Designing a minibinder against 8-oxo-dGTP diphosphatase

The target was a bacterial 8-oxo-dGTP diphosphatase, an enzyme that clears oxidized guanine nucleotides. Its binder site comprised a helix bearing an exposed tryptophan and several charged residues, along with neighboring loops and strands.

Target sequence: MKQIQVAAGIIEENNKVLICQRHQAGEMPLKWEFPGGKIEPKETGPECLQRELWEELSIQASVGRLVSHTRHVYERHGSVAIEVHLFFYQIENYIGEMENNVFEQIRWVSRRELIRYDFLEADLDVVGMLFNGHI

Starting binder, 91 residues: MTLFELYNYVNKPIKGFSKKDKYAVKRLFSKLYREIQNNPLTFEQFEALLEEEMAGDERIQGMSPETQKTVRELMREVYRIIREEGFKPNQ

Backbone model:
């Protein structure tokens, strides 16, 4: 089974969390997710997240504690199953003016509003934790 | 100098690029920055890596030859700054 490690960021300001919609032209189009990406060789989760947030949103983030580590298995027709390990970090703060460089759209939503959005299956546990106040 | 500080130091030639073109360049820049940091590449090895990465990126391949030349020169400047001027990245 092929393994992939992903870092994702929880950015919360004024009781709202940043969520991002995947581009229409790609895998799992128009699904919602927390921003981040695949951890590269010799890269830590925090380093990856700093890089990805800069690439995707033009911000320089201070990455805080790991708040969740989840595992999700994707099975594709005719393909080897892929096990994705998602490492969710709290973002302590950031500098720079946030820009959407890659997503279909980005939104600031309250924790209660999260359940209204069609998230990637892999993100649903974290959505639940945020909704319930567990993290 | 951090990844962000180095990019801001060298990015003048591409400031007029579209958002999508800038995103492709930022991804190329991030990749090369890490490769140079993690491996003691000669200039010849760096040039081979640069060409391989550019050839593998559809957005960059769609740029005009002049625009691709601008991107190449920017990445060569990145190599020179890191390897010849003693740049040390922050954590």
């Amino acid at each position: 089974m092929k393994q992939i490690q992903v870092a994702a960021g929880i950015i919360e300001e004024n009781n709202k969390v940043l969520i991002c919609q995947r581009h229409q032209a790609g895998e799992m189009p128009l699904k919602w997710e927390f921003p981040g990406g695949k951890i590269e060789p010799k890269e830590t989760g925090p380093e990856c997240l700093q890089r990805e947030l800069w690439e995707e949103l033009s911000i320089q983030a201070s990455v805080g504690r790991l708040v969740s580590h989840t595992r999700h298995v994707y099975e594709r027709h005719g393909s080897v199953a892929i096990e994705v390990h998602l490492f969710f970090y709290q973002i302590e703060n950031y500098i720079g003016e946030m820009e959407n460089n890659v997503f279909e759209q980005i939104r600031w939503v309250s924790r209660r509003e999260l359940i209204r959005y069609d998230f990637l299956e892999a993100d649903l546990d974290v959505v639940g934790m945020l909704f319930n106040g567990h993290i | 100098m951090t990844l962000f500080e180095l990019y801001n130091y060298v990015n003048k030639p591409i400031k007029g690029f579209s958002k999508k073109d800038k995103y492709a360049v930022k991804r190329l820049f991030s990749k090369l920055y890490r490769e140079i940091q993690n491996n003691p590449l000669t200039f010849e090895q760096f040039e081979a890596l640069l060409e391989e990465e550019m050839a593998g990126d559809e957005r960059i391949q769609g740029m005009s030859p002049e625009t691709q030349k601008t991107v190449r020169e920017l990445m060569r400047e990145v190599y020179r700054i890191i390897r010849e001027e003693g740049f040390k990245p922050n954590q």

The binder's first two helices met around target Trp54, and the second also lay against target Arg51 and Glu55. All structures and binding effects here are model predictions, and experiments might show otherwise. Each variant was made from, and compared with, the best design so far, called the baseline.

1. Lysine in place of binder Pro89 made predicted binding much stronger. This loop position had no steady contact before, and the lysine only grazed target Glu47. In helix 1, Val10 and Asn11 took over from Leu3 and Phe4 against target Trp54, while Phe4 gained a backbone hydrogen bond to target Gln60. Charge attraction or this rearrangement may have helped, since the lysine's own contact hardly explained the gain. This variant became the baseline.

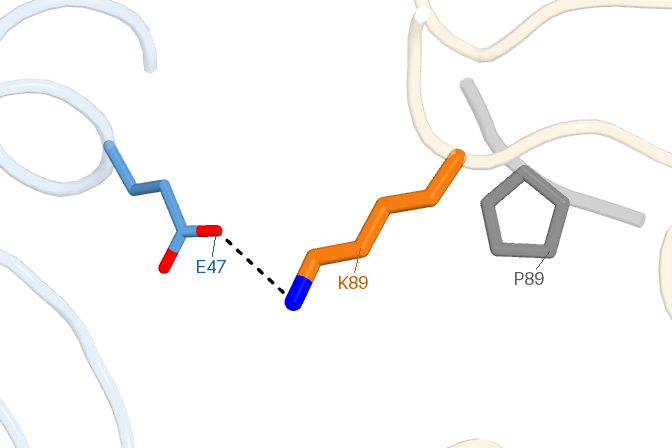
Lysine in place of binder Pro89 near target Glu47, with the old side chain gray, the new one orange and the target's residues blue. Dashes in these pictures mark polar contacts in a single prediction; some don't hold up in repeat predictions, and the text doesn't count them.

2. Predicted affinity fell sharply with glutamate in place of binder Phe4, isoleucine in place of Tyr23, leucine in place of Lys26 and glutamate in place of Lys89. No reliable pose emerged. Leucine could not supply Lys26's side-chain hydrogen bonds, and added negative charge may have suited this glutamate-rich site poorly, but no single mutation could be blamed.

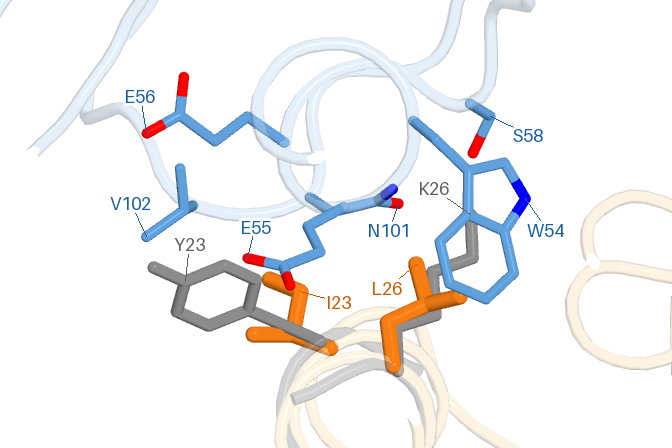
Isoleucine and leucine in place of binder Tyr23 and Lys26, overlaid on the baseline pose by target Trp54, Glu55 and Val102.

3. With histidine in place of binder Arg27, the binder was predicted to hold the target more loosely than the baseline did. Both side chains only brushed target Glu55 from helix 2, so contacts did not explain the loss. Arginine's positive charge may have offered an attraction that mostly neutral histidine lacked.

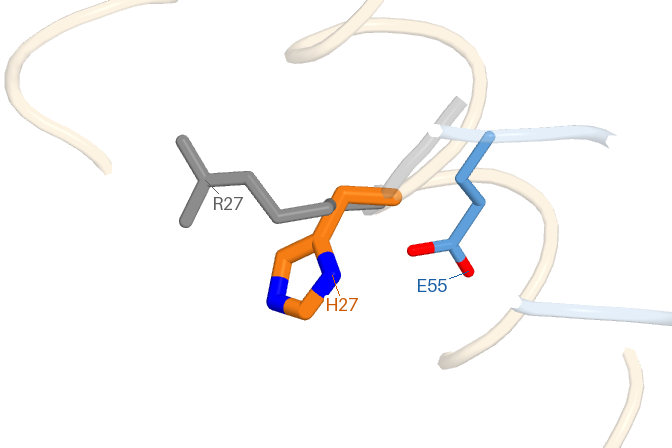
Histidine in place of binder Arg27, beside target Glu55.

4. Per the model, glutamate in place of binder Asn11, tyrosine in place of Lys22, isoleucine in place of Tyr23 and aspartate in place of Asn90 together probably impaired recognition severely. In helix 2, position 22 lost its salt bridge to target Glu99, and position 23 exchanged packing against target Glu55, Glu56 and Val102 for Asn101. These losses plausibly outweighed gains elsewhere, including a salt bridge from binder Arg27 to target Glu55.

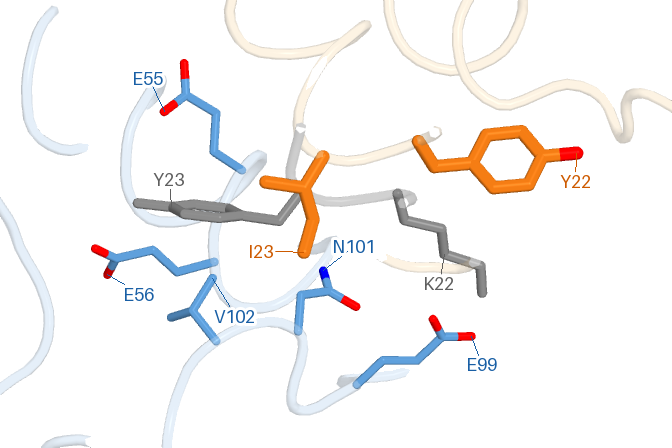
Tyrosine and isoleucine in place of binder Lys22 and Tyr23, with target Glu55, Glu56, Glu99, Asn101 and Val102.

5. With arginine in place of binder Tyr23, computed binding trailed the baseline's by far. Arginine still rested against target Val102 but lost the tyrosine's contacts with Glu55 and Glu56. Despite the acidic surroundings, a broad aromatic ring apparently served better here than a positive charge.

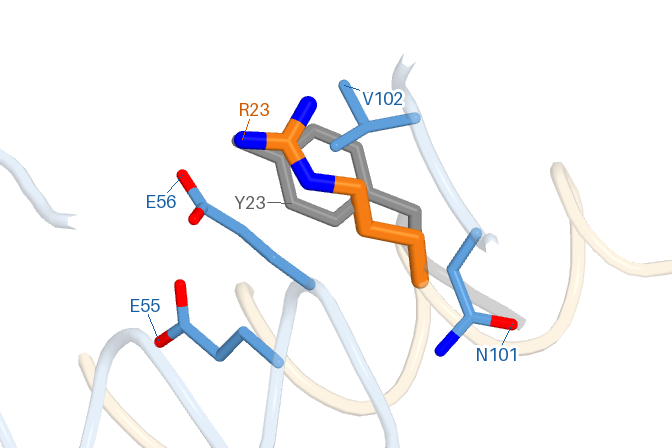
Arginine in place of binder Tyr23, with target Glu55, Glu56, Asn101 and Val102.

6. Tyrosine in place of binder Asn38 made predicted binding essentially no different. From helix 2, asparagine had scarcely reached target Lys42, whereas tyrosine lay against it and hydrogen-bonded to its backbone. Binder Lys19 meanwhile lost its packing against target Asn101, perhaps offsetting the gain. The baseline stayed unchanged.

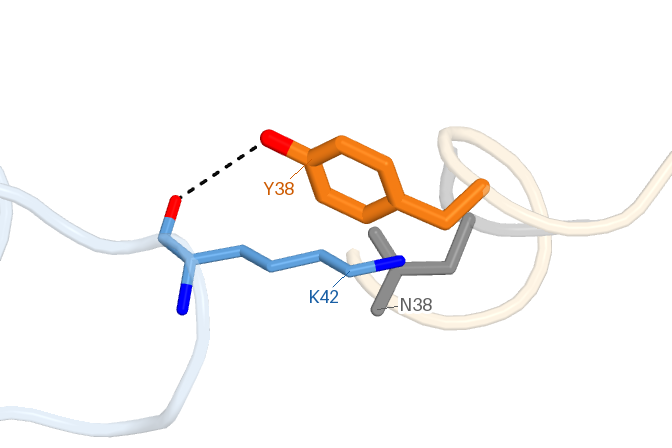
Tyrosine in place of binder Asn38, beside target Lys42.

7. Predicted affinity dropped steeply with alanine in place of binder Lys26. This helix 2 lysine had lain across target Trp54 and Glu55, hydrogen-bonding to the Trp54 backbone and to Ser58. The variant could not be placed confidently, suggesting that the lysine's long chain and terminal amine formed an anchor that a methyl group could not replace.

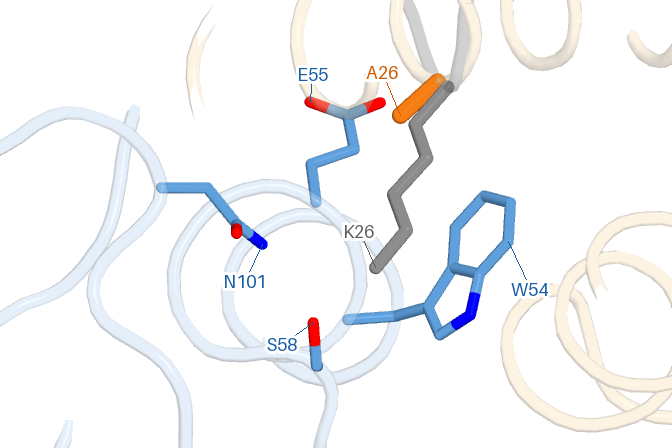
Alanine in place of binder Lys26, overlaid on the baseline pose by target Trp54, Glu55, Ser58 and Asn101.

8. With glutamine in place of binder Asn90, the binder was expected to hold on about as tightly as the baseline. Neither amide made steady contact from this loop, so an extra methylene presumably had little to affect. The mutation was not kept.

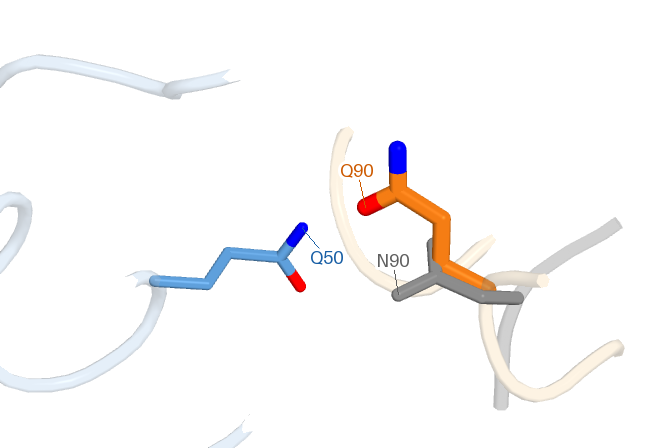
Glutamine in place of binder Asn90, with target Gln50.

9. According to the model, alanine in place of binder Tyr7 probably impaired recognition. Tyrosine had spanned target Trp54 and Gln60 from helix 1, while alanine reached only Trp54. The shorter reach seemingly cost more than a new contact between binder Leu3 and target Arg51 returned.

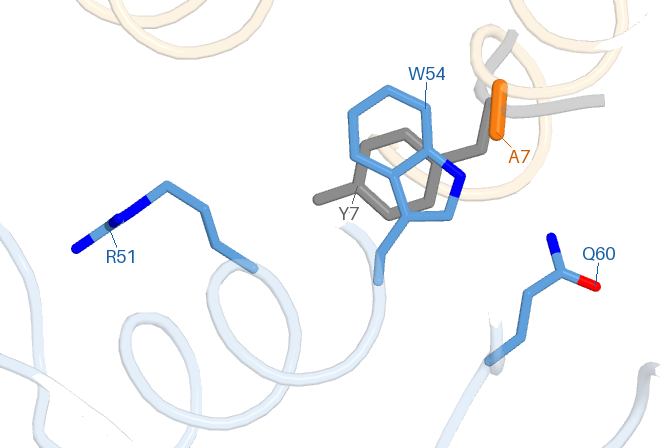
Alanine in place of binder Tyr7, with target Arg51, Trp54 and Gln60.

10. With glutamine in place of binder Phe4, isoleucine in place of Tyr7, methionine in place of Arg27 and phenylalanine in place of Lys89, modelled binding fell far behind the baseline's. The pose was too uncertain to read. The variant gave up two rings that had touched target Gln60 and two positive charges near target glutamates, and their effects could not be separated.

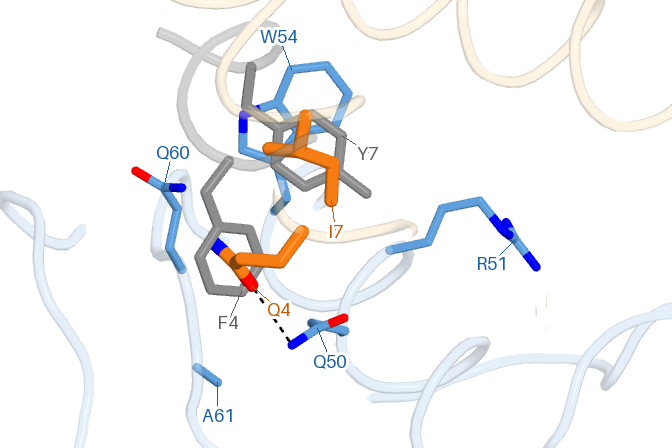
Glutamine and isoleucine in place of binder Phe4 and Tyr7, with target Gln50, Trp54 and Gln60.

11. Tryptophan in place of binder Phe4 made predicted binding weaker. It still packed against target Gln60, but the backbone hydrogen bond to that residue and the contact with target Gln50 disappeared. The larger ring may have kept the start of helix 1 from seating properly.

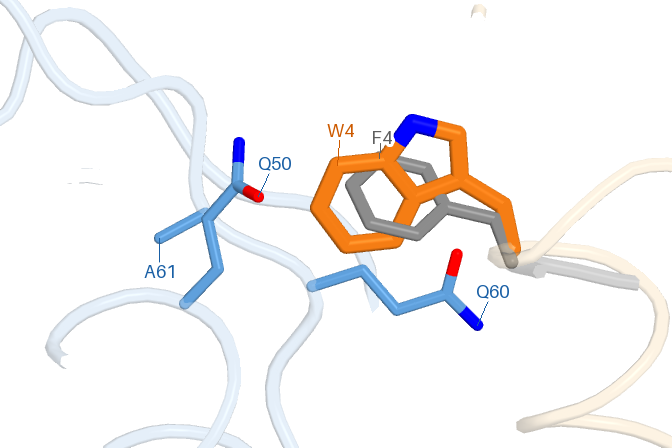
Tryptophan in place of binder Phe4, with target Gln50, Gln60 and Ala61.

12. Predicted affinity rose with arginine in place of binder Tyr7. Arginine preserved the packing against target Trp54 and Gln60, while binder Phe4 shifted from target Gln50 to Ile95. Taken with the alanine result, this suggested that position 7 needed reach more than aromaticity, with positive charge perhaps helping. Arg7 joined Lys89 in the baseline.

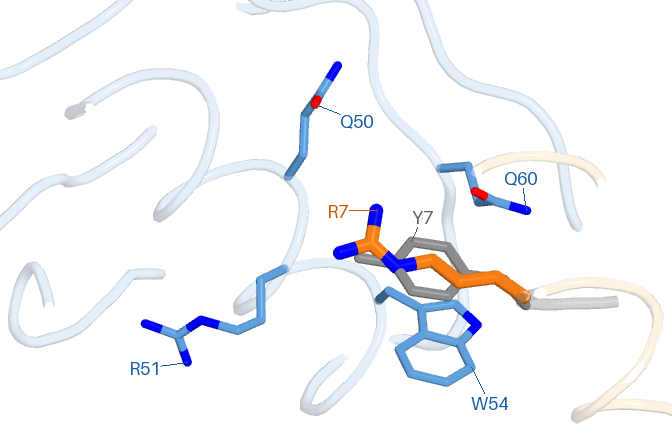
Arginine in place of binder Tyr7, with target Gln50, Arg51, Trp54 and Gln60.

13. With asparagine in place of binder Lys19, tyrosine in place of Phe29, arginine in place of Ser30 and arginine in place of Asn90, the predicted grip was far looser than the baseline's. No dependable binding arrangement was found. Binder Phe29 had touched target Trp54, and binder Ser30 had met target Arg51 and Glu55, so crowding at the center was one possible cause.

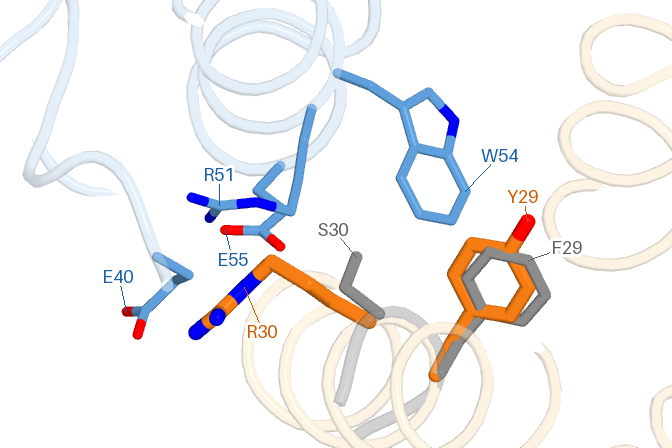
Tyrosine and arginine in place of binder Phe29 and Ser30, overlaid on the baseline pose by target Arg51, Trp54 and Glu55.

14. Per the model, isoleucine in place of binder Ser30 probably harmed recognition greatly. Serine had fitted against target Arg51 and hydrogen-bonded to Glu55, whereas the variant had no trustworthy pose. Isoleucine removed the hydroxyl and added branched, nonpolar bulk between charged residues, and either change could have been costly.

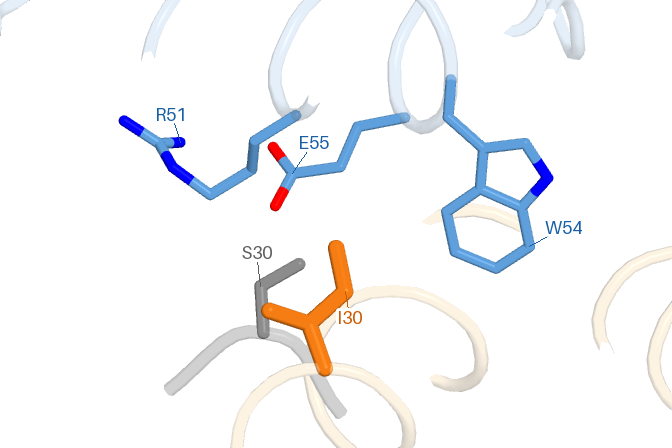
Isoleucine in place of binder Ser30, with target Arg51, Trp54 and Glu55.

15. With tyrosine in place of binder Asn38, now alongside Arg7, computed binding resembled the baseline's. A glancing contact with target Lys42 again became packing and a hydrogen bond. Such contacts at an interface's edge may add little, because water competes for them. The baseline was retained.

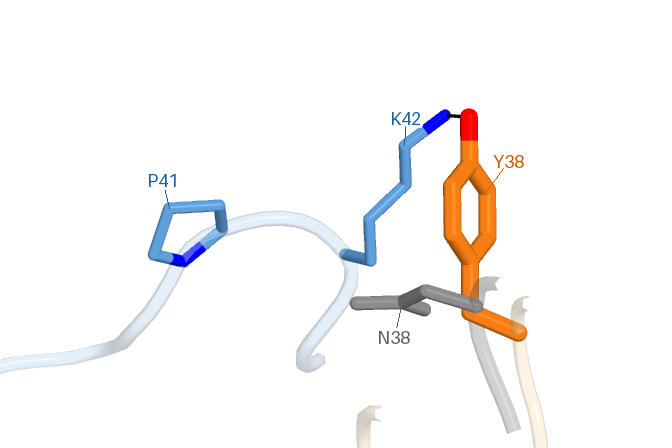
Tyrosine in place of binder Asn38, with target Pro41 and Lys42.

16. Glutamine in place of binder Asn11, glutamate in place of Ser18, proline in place of Lys19 and tyrosine in place of Asn38 made predicted binding stronger. Gln11 kept the hydrogen bond and packing with target Trp54, while Glu18, in a loop, made no steady contact. Pro19 and Tyr38 firmed up light contacts with target Asn101 and Lys42 respectively, and binder Arg7 gained a hydrogen bond to target Gln50. Proline may also have steadied the start of helix 2, but only Tyr38 had been tried alone, to no clear effect. All four mutations entered the baseline.

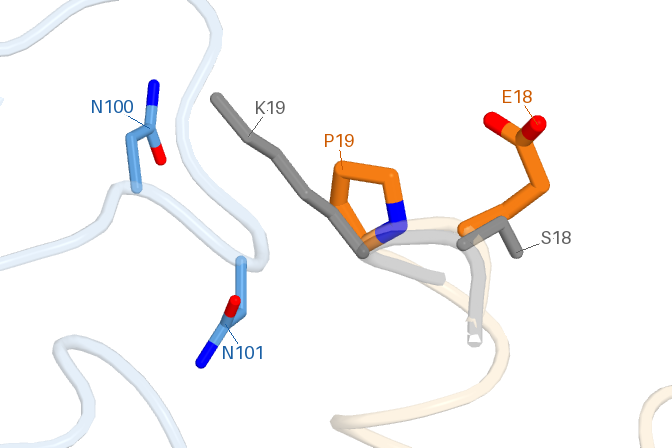
Glutamate and proline in place of binder Ser18 and Lys19, with target Asn100 and Asn101.

17. Predicted affinity plunged with asparagine in place of binder Pro19, glutamine in place of Tyr23, histidine in place of Ser30 and phenylalanine in place of Arg34. Position 23 lost target Glu55 and Glu56, position 34 lost target Glu40, and Arg7 lost its hydrogen bond to target Gln50. Yet binder Asn19 and His30 both added contacts, and His30 still hydrogen-bonded to target Glu55. Earlier single mutations made positions 23 and 30 likely contributors, though neither was isolated here.

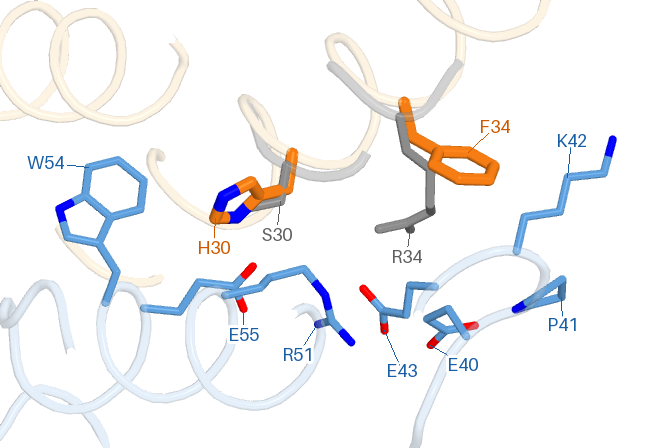
Histidine and phenylalanine in place of binder Ser30 and Arg34, with target Glu40, Arg51, Trp54 and Glu55.

The best design was variant 16, carrying Arg7, Gln11, Glu18, Pro19, Tyr38 and Lys89. It had a confidently modelled interface and was predicted to bind far better than the starting binder.

Final sequence: MTLFELRNYVQKPIKGFEPKDKYAVKRLFSKLYREIQYNPLTFEQFEALLEEEMAGDERIQGMSPETQKTVRELMREVYRIIREEGFKKNQ

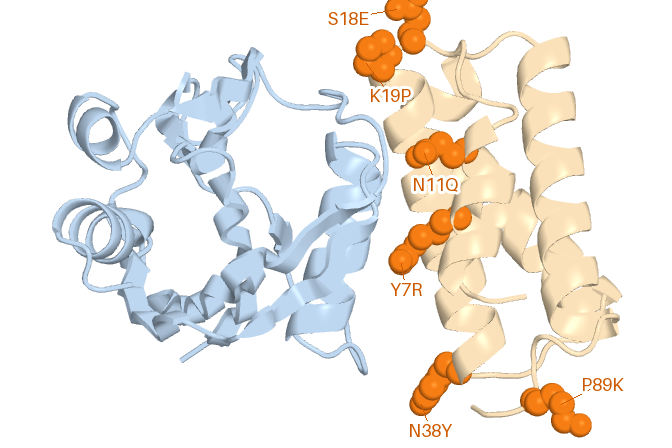
The final complex, with the target pale blue, the binder pale orange and side chains that differ from the start as orange spheres.

The predictions favored a binder that surrounded target Trp54, here with Arg7, Val10, Gln11, Lys26 and Phe29, and offered polar partners to target Glu55. Helix 2 held the most sensitive positions, preferring an aromatic tyrosine at 23, a long hydrogen-bonding lysine at 26 and a small hydroxyl-bearing serine at 30. In helix 1, the predictions favored phenylalanine at 4 and a side chain at 7 long enough to reach target Gln60, with arginine the best tried. Positive charge appeared useful at binder positions 27 and 89, and possibly at 22 opposite target Glu99, but did not substitute for the ring at 23. The changes to avoid, by these predictions, were shortening 7 or 26, enlarging 4 or 30, and replacing Tyr23.